# Substitutions in a minibinder against a CC-NBS-LRR resistance protein

The target was a putative CC-NBS-LRR resistance protein from Trifolieae, possibly just one domain of it.

Target sequence: MWFKNELNCLPSIHKMTFTWCSHLKALPDWICNISSLQRIEMKSCYNLALLPDGMTRLTNLHTLEINSCPLLIEECQTKTSATWSKIDHIPNIGSSYGT

Starting binder, 94 residues: MKKEKEFAVKLKVYNNGEEIIREEIIIKDKKDFKKKAKEALENAKKDPEKYKILKKFFEVFSEIIDEELSDGENYVSFTDDIYTYRMRIVEIEQ

Predicted starting complex, target first:
């Protein structure tokens, strides 16, 4: 029963960090159900290229940090409407290499 | 025949900077993780506070483990109002 449909399993989570998740290709869609999230950090996730369509549901998300995630940074820099439109509502978006 | 890879799933939980829980689970794959997580929760039922903390930990990290196990270092953490939960996955070299 403990992995069943838990409506309240993630209600108070404010921050998530993904570091060196080298095989992660997309942020998982279930993150968009954590309406309390204020901050997401992705560090050194070298194959990470995709953000879930539901990013716009994270209305409390204030900061998105993308450090040393080259595929995702390239997607954001080219400003393709699909990727950029998922995150351009977030007040603080940081991206960098090597920090 | 190649040896099957094993992974150490190291978990730590902190309250106000103080480590209050430390566990380690040795797994071969995602199915093995779910099995051993259920065993760890069963063993924790004697301590209701530890059970609640580990249940939340395993609920979050089972979603992450389902995505992909990888070679090398994997580090994911999350923070709620009280606790910081950290998971690190390290391949065990044979």
């Amino acid at each position: 029963m403990w992995f069943k449909n838990e409506l309240n399993c993630l209600p108070s989570i404010h921050k998530m960090t993904f570091t060196w998740c080298s095989h992660l290709k997309a942020l998982p869609d279930w993150i968009c159900n954590i309406s309390s999230l204020q901050r997401i950090e992705m560090k050194s996730c070298y194959n990470l290229a995709l953000l879930p369509d539901g990013m716009t549901r994270l209305t409390n998300l204030h900061t998105l940090e993308i450090n040393s995630c080259p595929l995702l940074i390239e997607e954001c820099q080219t400003k393709t409407s699909a990727t950029w439109s998922k995150i351009d509502h977030i007040p603080n978006i940081g991206s960098s290499y090597g920090t | 025949m190649k040896k099957e890879k094993e992974f150490a799933v190291k978990l730590k939980v902190y309250n106000n900077g103080e480590e209050i829980i430390r566990e380690e689970i040795i797994i071969k794959d995602k199915k093995d993780f779910k099995k051993k997580a259920k065993e760890a929760l069963e063993n924790a039922k004697k301590d209701p506070e530890k059970y609640k903390i580990l249940k939340k930990f395993f609920e979050v990290f089972s979603e992450i483990i389902d995505e992909e196990l990888s070679d090398g270092e994997n580090y994911v953490s999350f923070t709620d109002d009280i606790y910081t939960y950290r998971m690190r996955i390290v391949e065990i070299e044979q």

The site had two parts. The target's strand from His14 to Thr19 paired with the binder's third strand, while target residues including Trp2, Leu10, Ser12, His23 and Trp30 lay against the binder's helices and loops. All structures and binding outcomes here were computed, and none was measured.

Each variant was compared with the reference, the best design up to that point. Residues belong to the binder unless marked as the target's.

## Variant 1

This variant had leucine in place of Phe58, which grazed target Trp2 and Phe3, and glutamate in place of Asp80, a loop residue resting against target Ser12. Predicted affinity was lower, and the starting design remained the reference. The complex could not be modelled reliably, so no contacts were available to explain the loss.

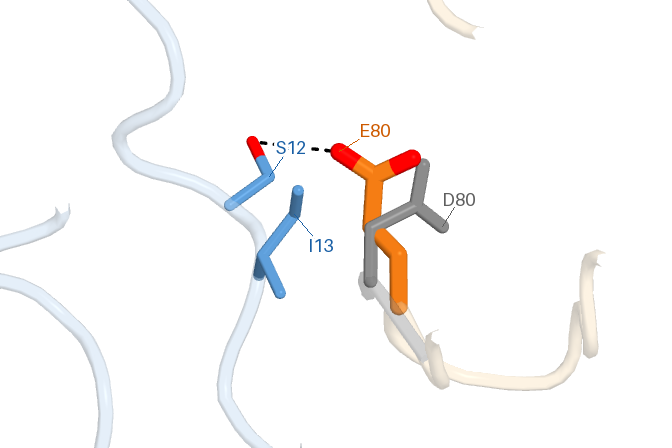
Glutamate in place of Asp80 near target Ser12 and Ile13, with the old side chain gray, the new one orange and target residues blue. Each close-up shows one of several predicted models, with close polar atoms joined by dashes; the description keeps to bonds found in a majority of the models.

## Variant 2

Methionine went in place of Lys55, which lay against target Trp2, and serine in place of Asp80, beside target Ser12. The pair came out behind in the prediction and was dropped. Again the binder's placement was uncertain. Both variants had removed Asp80, suggesting that it mattered, though neither changed it alone.

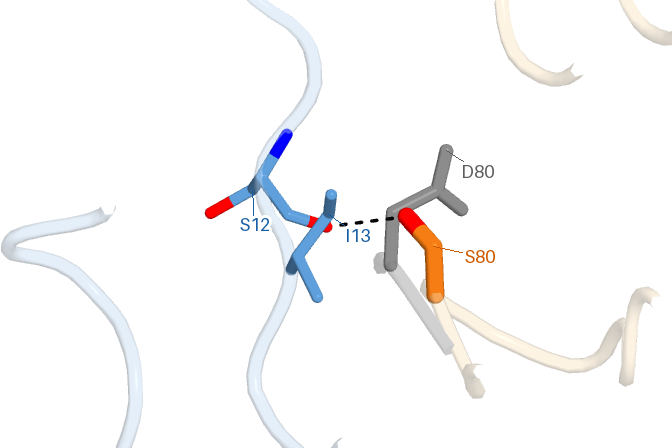
Serine in place of Asp80, with target Ser12 and Ile13.

## Variant 3

Leucine stood in place of Glu59, a second-helix residue that skimmed target Glu6, and isoleucine in place of Tyr75, which contacted target Thr19 and shared a backbone hydrogen bond with it. Predicted affinity was higher, and this became the reference. Leu59 reached target Phe3, Glu6 and Leu10, while Ile75 kept the tyrosine's contacts. Trading an acid near another acid for a hydrophobic side chain may have helped, as may isoleucine's preference for strands.

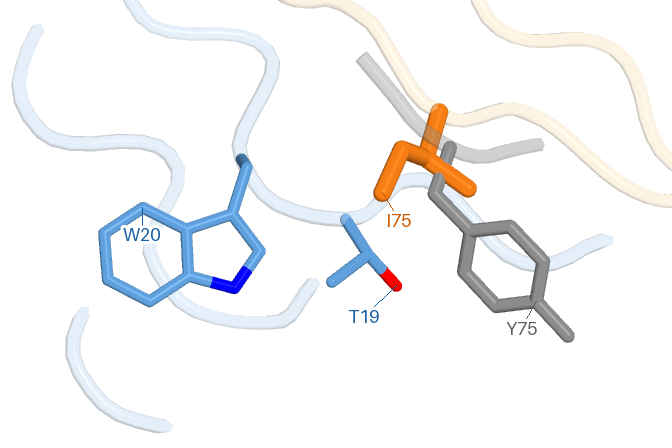
Isoleucine in place of Tyr75, with target Thr19 and Trp20.

## Variant 4

The substitutions were arginine in place of Leu59, which touched target Phe3, Glu6 and Leu10, and serine in place of Ile75, against target Thr19. The prediction was essentially level, so the reference stood. Arg59 lay along target Trp2, Glu6 and Leu7, and Ser75 kept only the backbone bond. Arginine's long aliphatic stem may have stood in for leucine, or the two effects may have cancelled.

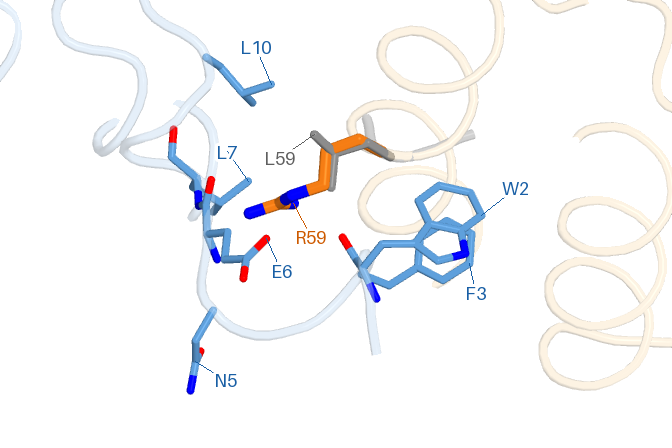
Arginine in place of Leu59, among target Trp2, Phe3, Asn5, Glu6, Leu7 and Leu10.

## Variant 5

Phenylalanine went in place of Lys56, which touched target Leu10 and hydrogen-bonded to target Ser12, and in place of Ser77, backbone-paired with target Thr17. Serine went in place of Glu24, off the interface, and of Asp80, beside target Ser12. The variant was inferior by the score and was discarded. The binder shifted: Phe56 met target Leu7, Leu10 and Ile13, Phe77 added side-chain contact with target Thr17, and Ser80 met target Pro11. The new packing apparently did not repay losing the Ser12 bond and the contact of Ile64 with target Trp30.

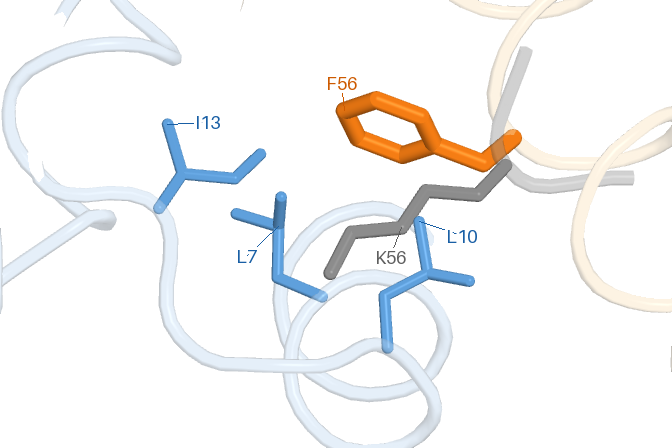
Phenylalanine in place of Lys56 near target Leu7, Leu10 and Ile13, with the old binder overlaid on the new pose.

## Variant 6

Leucine went in place of Glu73 and methionine in place of Asn74, both lightly touching the target around Trp20 and Cys21. With them came tyrosine in place of Ile75, against target Thr19, and asparagine in place of Asp80, against target Ser12. Predicted affinity fell, and none was kept. Leu73 met target Trp20, Met74 met target Cys21, and Tyr75 held the existing contacts. Asn80 added target Ile13, but Lys56 lost its bond to target Ser12, a possible cause of the decline.

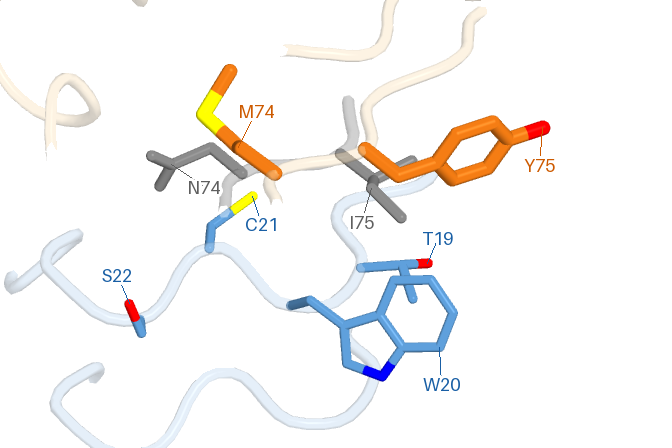
Tyrosine in place of Ile75 and methionine in place of Asn74, with target Thr19, Trp20, Cys21 and Ser22.

## Variant 7

This variant carried tyrosine in place of Phe58, which brushed target Phe3, and histidine in place of Asp71, a loop residue without lasting target contact. It came out ahead in the prediction and became the reference. His71 settled against target His23, Val60 gained target Trp30, and Ile75 gained target Trp20. Tyr58 made no consistent contact, so the histidine ring, extending the interface, seemed the likelier contributor.

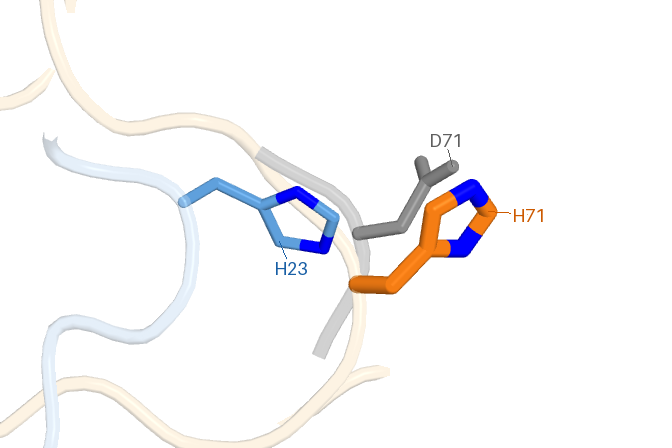
Histidine in place of Asp71, with target His23.

## Variant 8

Glutamate stood in place of Lys34, which grazed target Met1 and Phe3, and serine in place of Asp81, which hydrogen-bonded to target His14. By the score this was inferior, and the reference held. Glu34 met target Trp2 and Lys55 formed a salt bridge with target Glu6, but Ser81 only skimmed target Ser12 and His14. Serine was perhaps too short to engage the histidine. Glu68 also lost target Leu24.

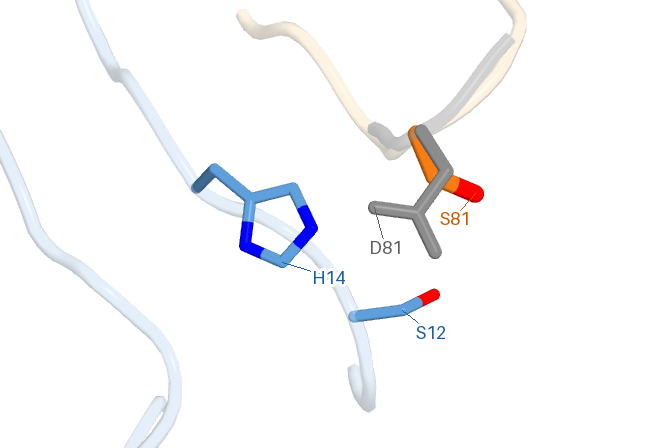
Serine in place of Asp81, with target Ser12 and His14.

## Variant 9

Isoleucine went in place of Tyr58, clear of the target, and histidine in place of Leu59, then against target Leu10. The variant fell behind in the prediction and was set aside. Ile58 reached target Phe3, and His59 touched target Leu7 and Leu10, so the contacts did not explain the result. A rigid polar ring may have suited those leucines poorly, or the branched isoleucine may have weakened the helix.

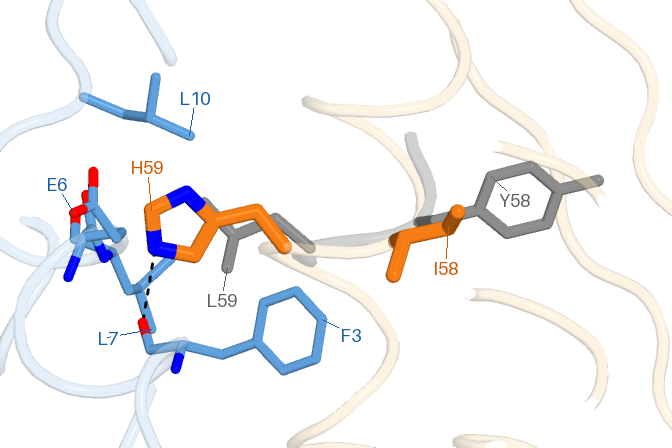
Histidine in place of Leu59 and isoleucine in place of Tyr58, with target Phe3, Glu6, Leu7 and Leu10.

## Variant 10

Arginine went in place of Lys38, against target Trp2, and alanine in place of Lys55, then without a stable contact. Tryptophan went in place of Val76, against target Phe18, and glutamine in place of Asp81, bonded to target His14. Predicted affinity was much lower, and all were dropped. Arg38 kept its contact, Ala55 made none, and Gln81 touched target His14 without the bond. Trp76 spread across target Phe18, Cys21 and Leu24, while Asn74 lost target Cys21 and Glu68 lost target Leu24. The bulky ring may have crowded out its neighbours.

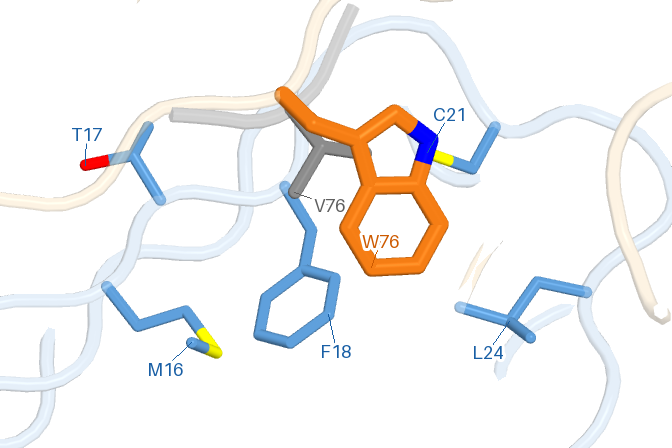
Tryptophan in place of Val76, among target Met16, Thr17, Phe18, Cys21 and Leu24.

## Variant 11

Methionine stood in place of Phe78, which covered target Ile13 and Met16, and glutamine in place of Asp81, the partner of target His14. Predicted affinity hardly moved, and the reference was retained. Met78 covered the same hydrophobic pair, and Gln81 again touched the histidine without bonding. That bond therefore seemed dispensable here, making glutamine an unlikely sole cause of the drop in variant 10.

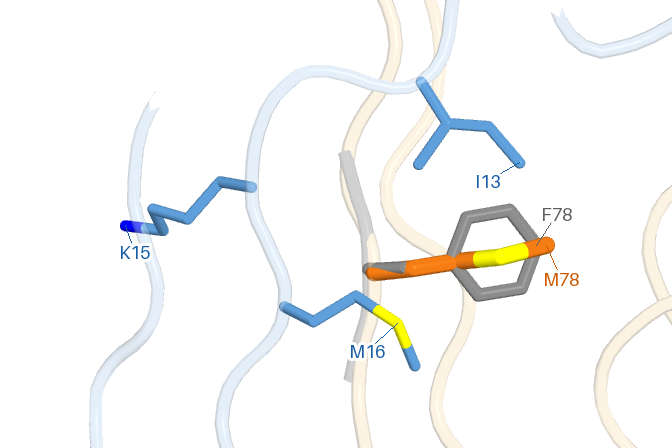
Methionine in place of Phe78, with target Ile13, Lys15 and Met16.

## Variant 12

Tryptophan went in place of Val60, against target Trp30, and aspartate in place of Glu63, against target Leu7 and Trp30. Tyrosine in place of Ala37 and methionine in place of Tyr58 changed positions then clear of the target. The variant came out far behind in the prediction and was abandoned. Trp60 met target Ile13 instead, Asp63 kept only target Trp30, and Tyr37 and Met58 made no lasting contact. Lys56 lost its bond to target Ser12, perhaps because the large ring disturbed the helix's fit.

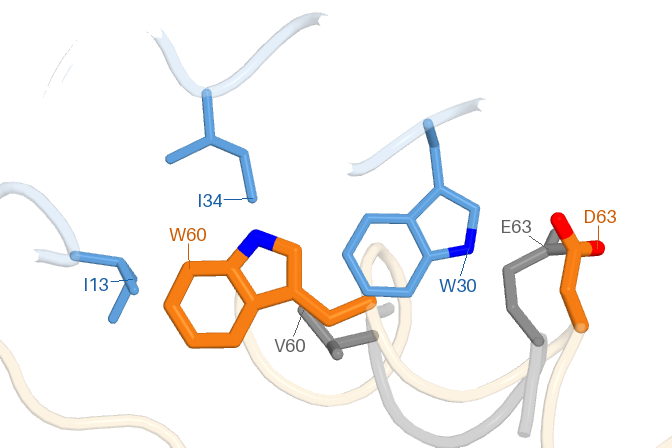
Tryptophan in place of Val60 and aspartate in place of Glu63 near target Ile13, Trp30 and Ile34, with the old binder overlaid on the new pose.

## Variant 13

Glutamate went in place of Thr79, backbone-paired with target His14 and Lys15, and leucine in place of Glu68, against target Leu24. Asparagine in place of Ser62 and glycine in place of Ser70 altered residues then lacking firm contacts. The variant was superior by the score and became the reference. Glu79 kept the pairing and added a salt bridge to target Lys15. Asn62 stayed clear, while Leu68 and Gly70 brushed target His23. New backbone bonds joined Glu67 to target His23 and Glu73 to target Ser22. Both charge pairing and a better-seated loop could have contributed.

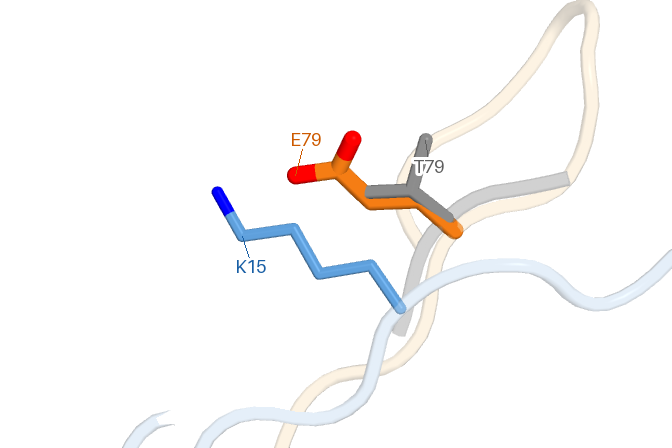
Glutamate in place of Thr79, with target Lys15.

## Variant 14

Glutamate stood in place of Lys34, which grazed target Trp2, and of Ile64, against target Pro28 and Trp30. Aspartate went in place of Glu67, which touched target Pro28 and bonded to target His23, and histidine in place of Asp81, bonded to target His14. Predicted affinity dropped sharply, leaving the reference unchanged. Glu34 met target Trp2, Asp67 moved to target Leu24, and His81 kept contact without the bond. Glu64 hydrogen-bonded to target Trp30 but left target Pro28, and the bonds from Glu73 and Asn74 to target Ser22 and His23 disappeared. Placing a charge on this hydrophobic patch was plausibly costly.

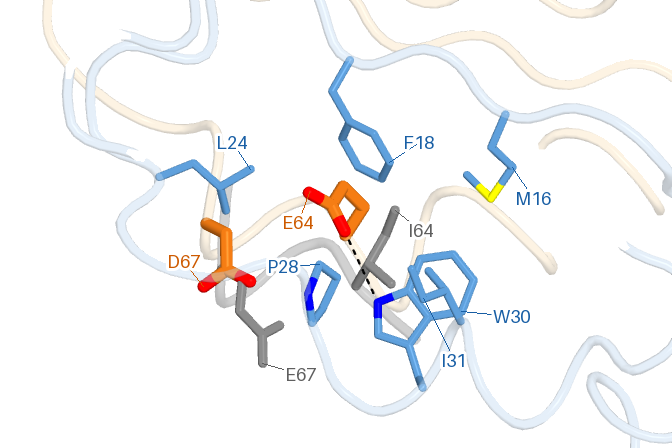
Glutamate in place of Ile64 and aspartate in place of Glu67, with target Met16, Phe18, Leu24, Pro28, Trp30 and Ile31.

## Variant 15

Leucine went in place of Ile64, against target Pro28 and Trp30, and alanine in place of Glu67, which engaged target His23 and Pro28. The prediction showed little difference, and the reference stayed. Leu64 kept both contacts and added target Met16, while Ala67 retained only target Pro28. This suggested that either aliphatic residue suited position 64 and that the bond from Glu67 was not essential.

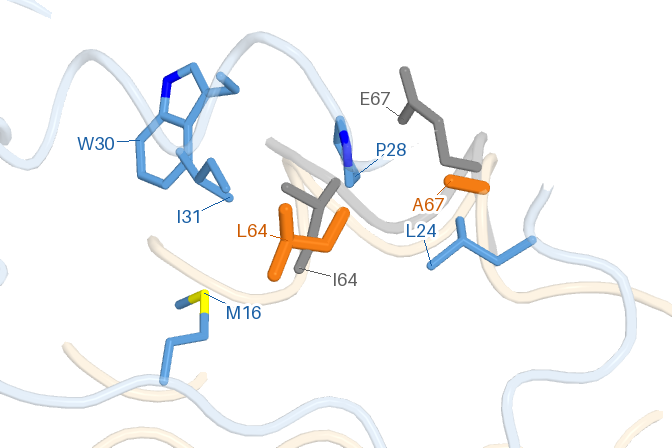
Leucine in place of Ile64 and alanine in place of Glu67, with target Met16, Leu24, Pro28, Trp30 and Ile31.

## Variant 16

Phenylalanine stood in place of Ile75, against target Thr19, and lysine in place of Glu79, salt-bridged to target Lys15. The pair came out behind in the prediction and was not kept. Phe75 added target Trp20, but Lys79 retained only its backbone bonds, and Glu73 lost its bond to target Ser22. Putting like charges side by side probably hurt, although the ring at 75 may have shared responsibility.

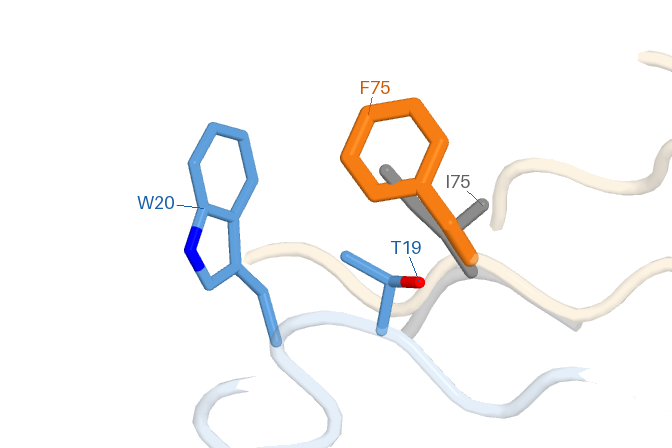
Phenylalanine in place of Ile75, with target Thr19 and Trp20.

## The final design

Variant 13 was the best overall, far ahead of the start in the prediction and with a confidently modelled interface. It carried Tyr58, Leu59, Asn62, Leu68, Gly70, His71, Ile75 and Glu79.

Final sequence: MKKEKEFAVKLKVYNNGEEIIREEIIIKDKKDFKKKAKEALENAKKDPEKYKILKKFYLVFNEIIDELLGHGENIVSFEDDIYTYRMRIVEIEQ

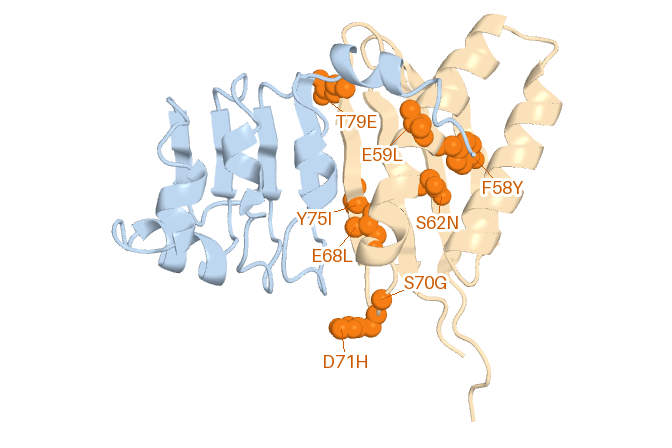
The final complex, with the target pale blue, the binder pale orange and side chains differing from the start as orange spheres.

## What the target wants

Because substitutions always came in groups, individual preferences remained inferences. The predictions favored a binder strand paired with the target from His14 to Ser22, carrying a compact residue at 75, valine at 76 against target Phe18, phenylalanine or methionine at 78 over target Ile13 and Met16, and glutamate at 79 opposite target Lys15. In the flanking loops they favored His71 beside target His23 and Asp80 beside target Ser12. Every variant replacing Asp80 fell behind.

On the second helix, they favored Lys56 bonded to target Ser12, leucine or possibly arginine at 59 near target Leu7, and isoleucine or leucine at 64 against target Pro28 and Trp30. They disfavored designs with tryptophan at 60 or 76, an acid at 64, lysine at 79 or an aromatic ring restored at 75. Extra contacts often failed to raise predicted affinity when existing packing or the bonds to target Ser12, Ser22 and His23 were lost.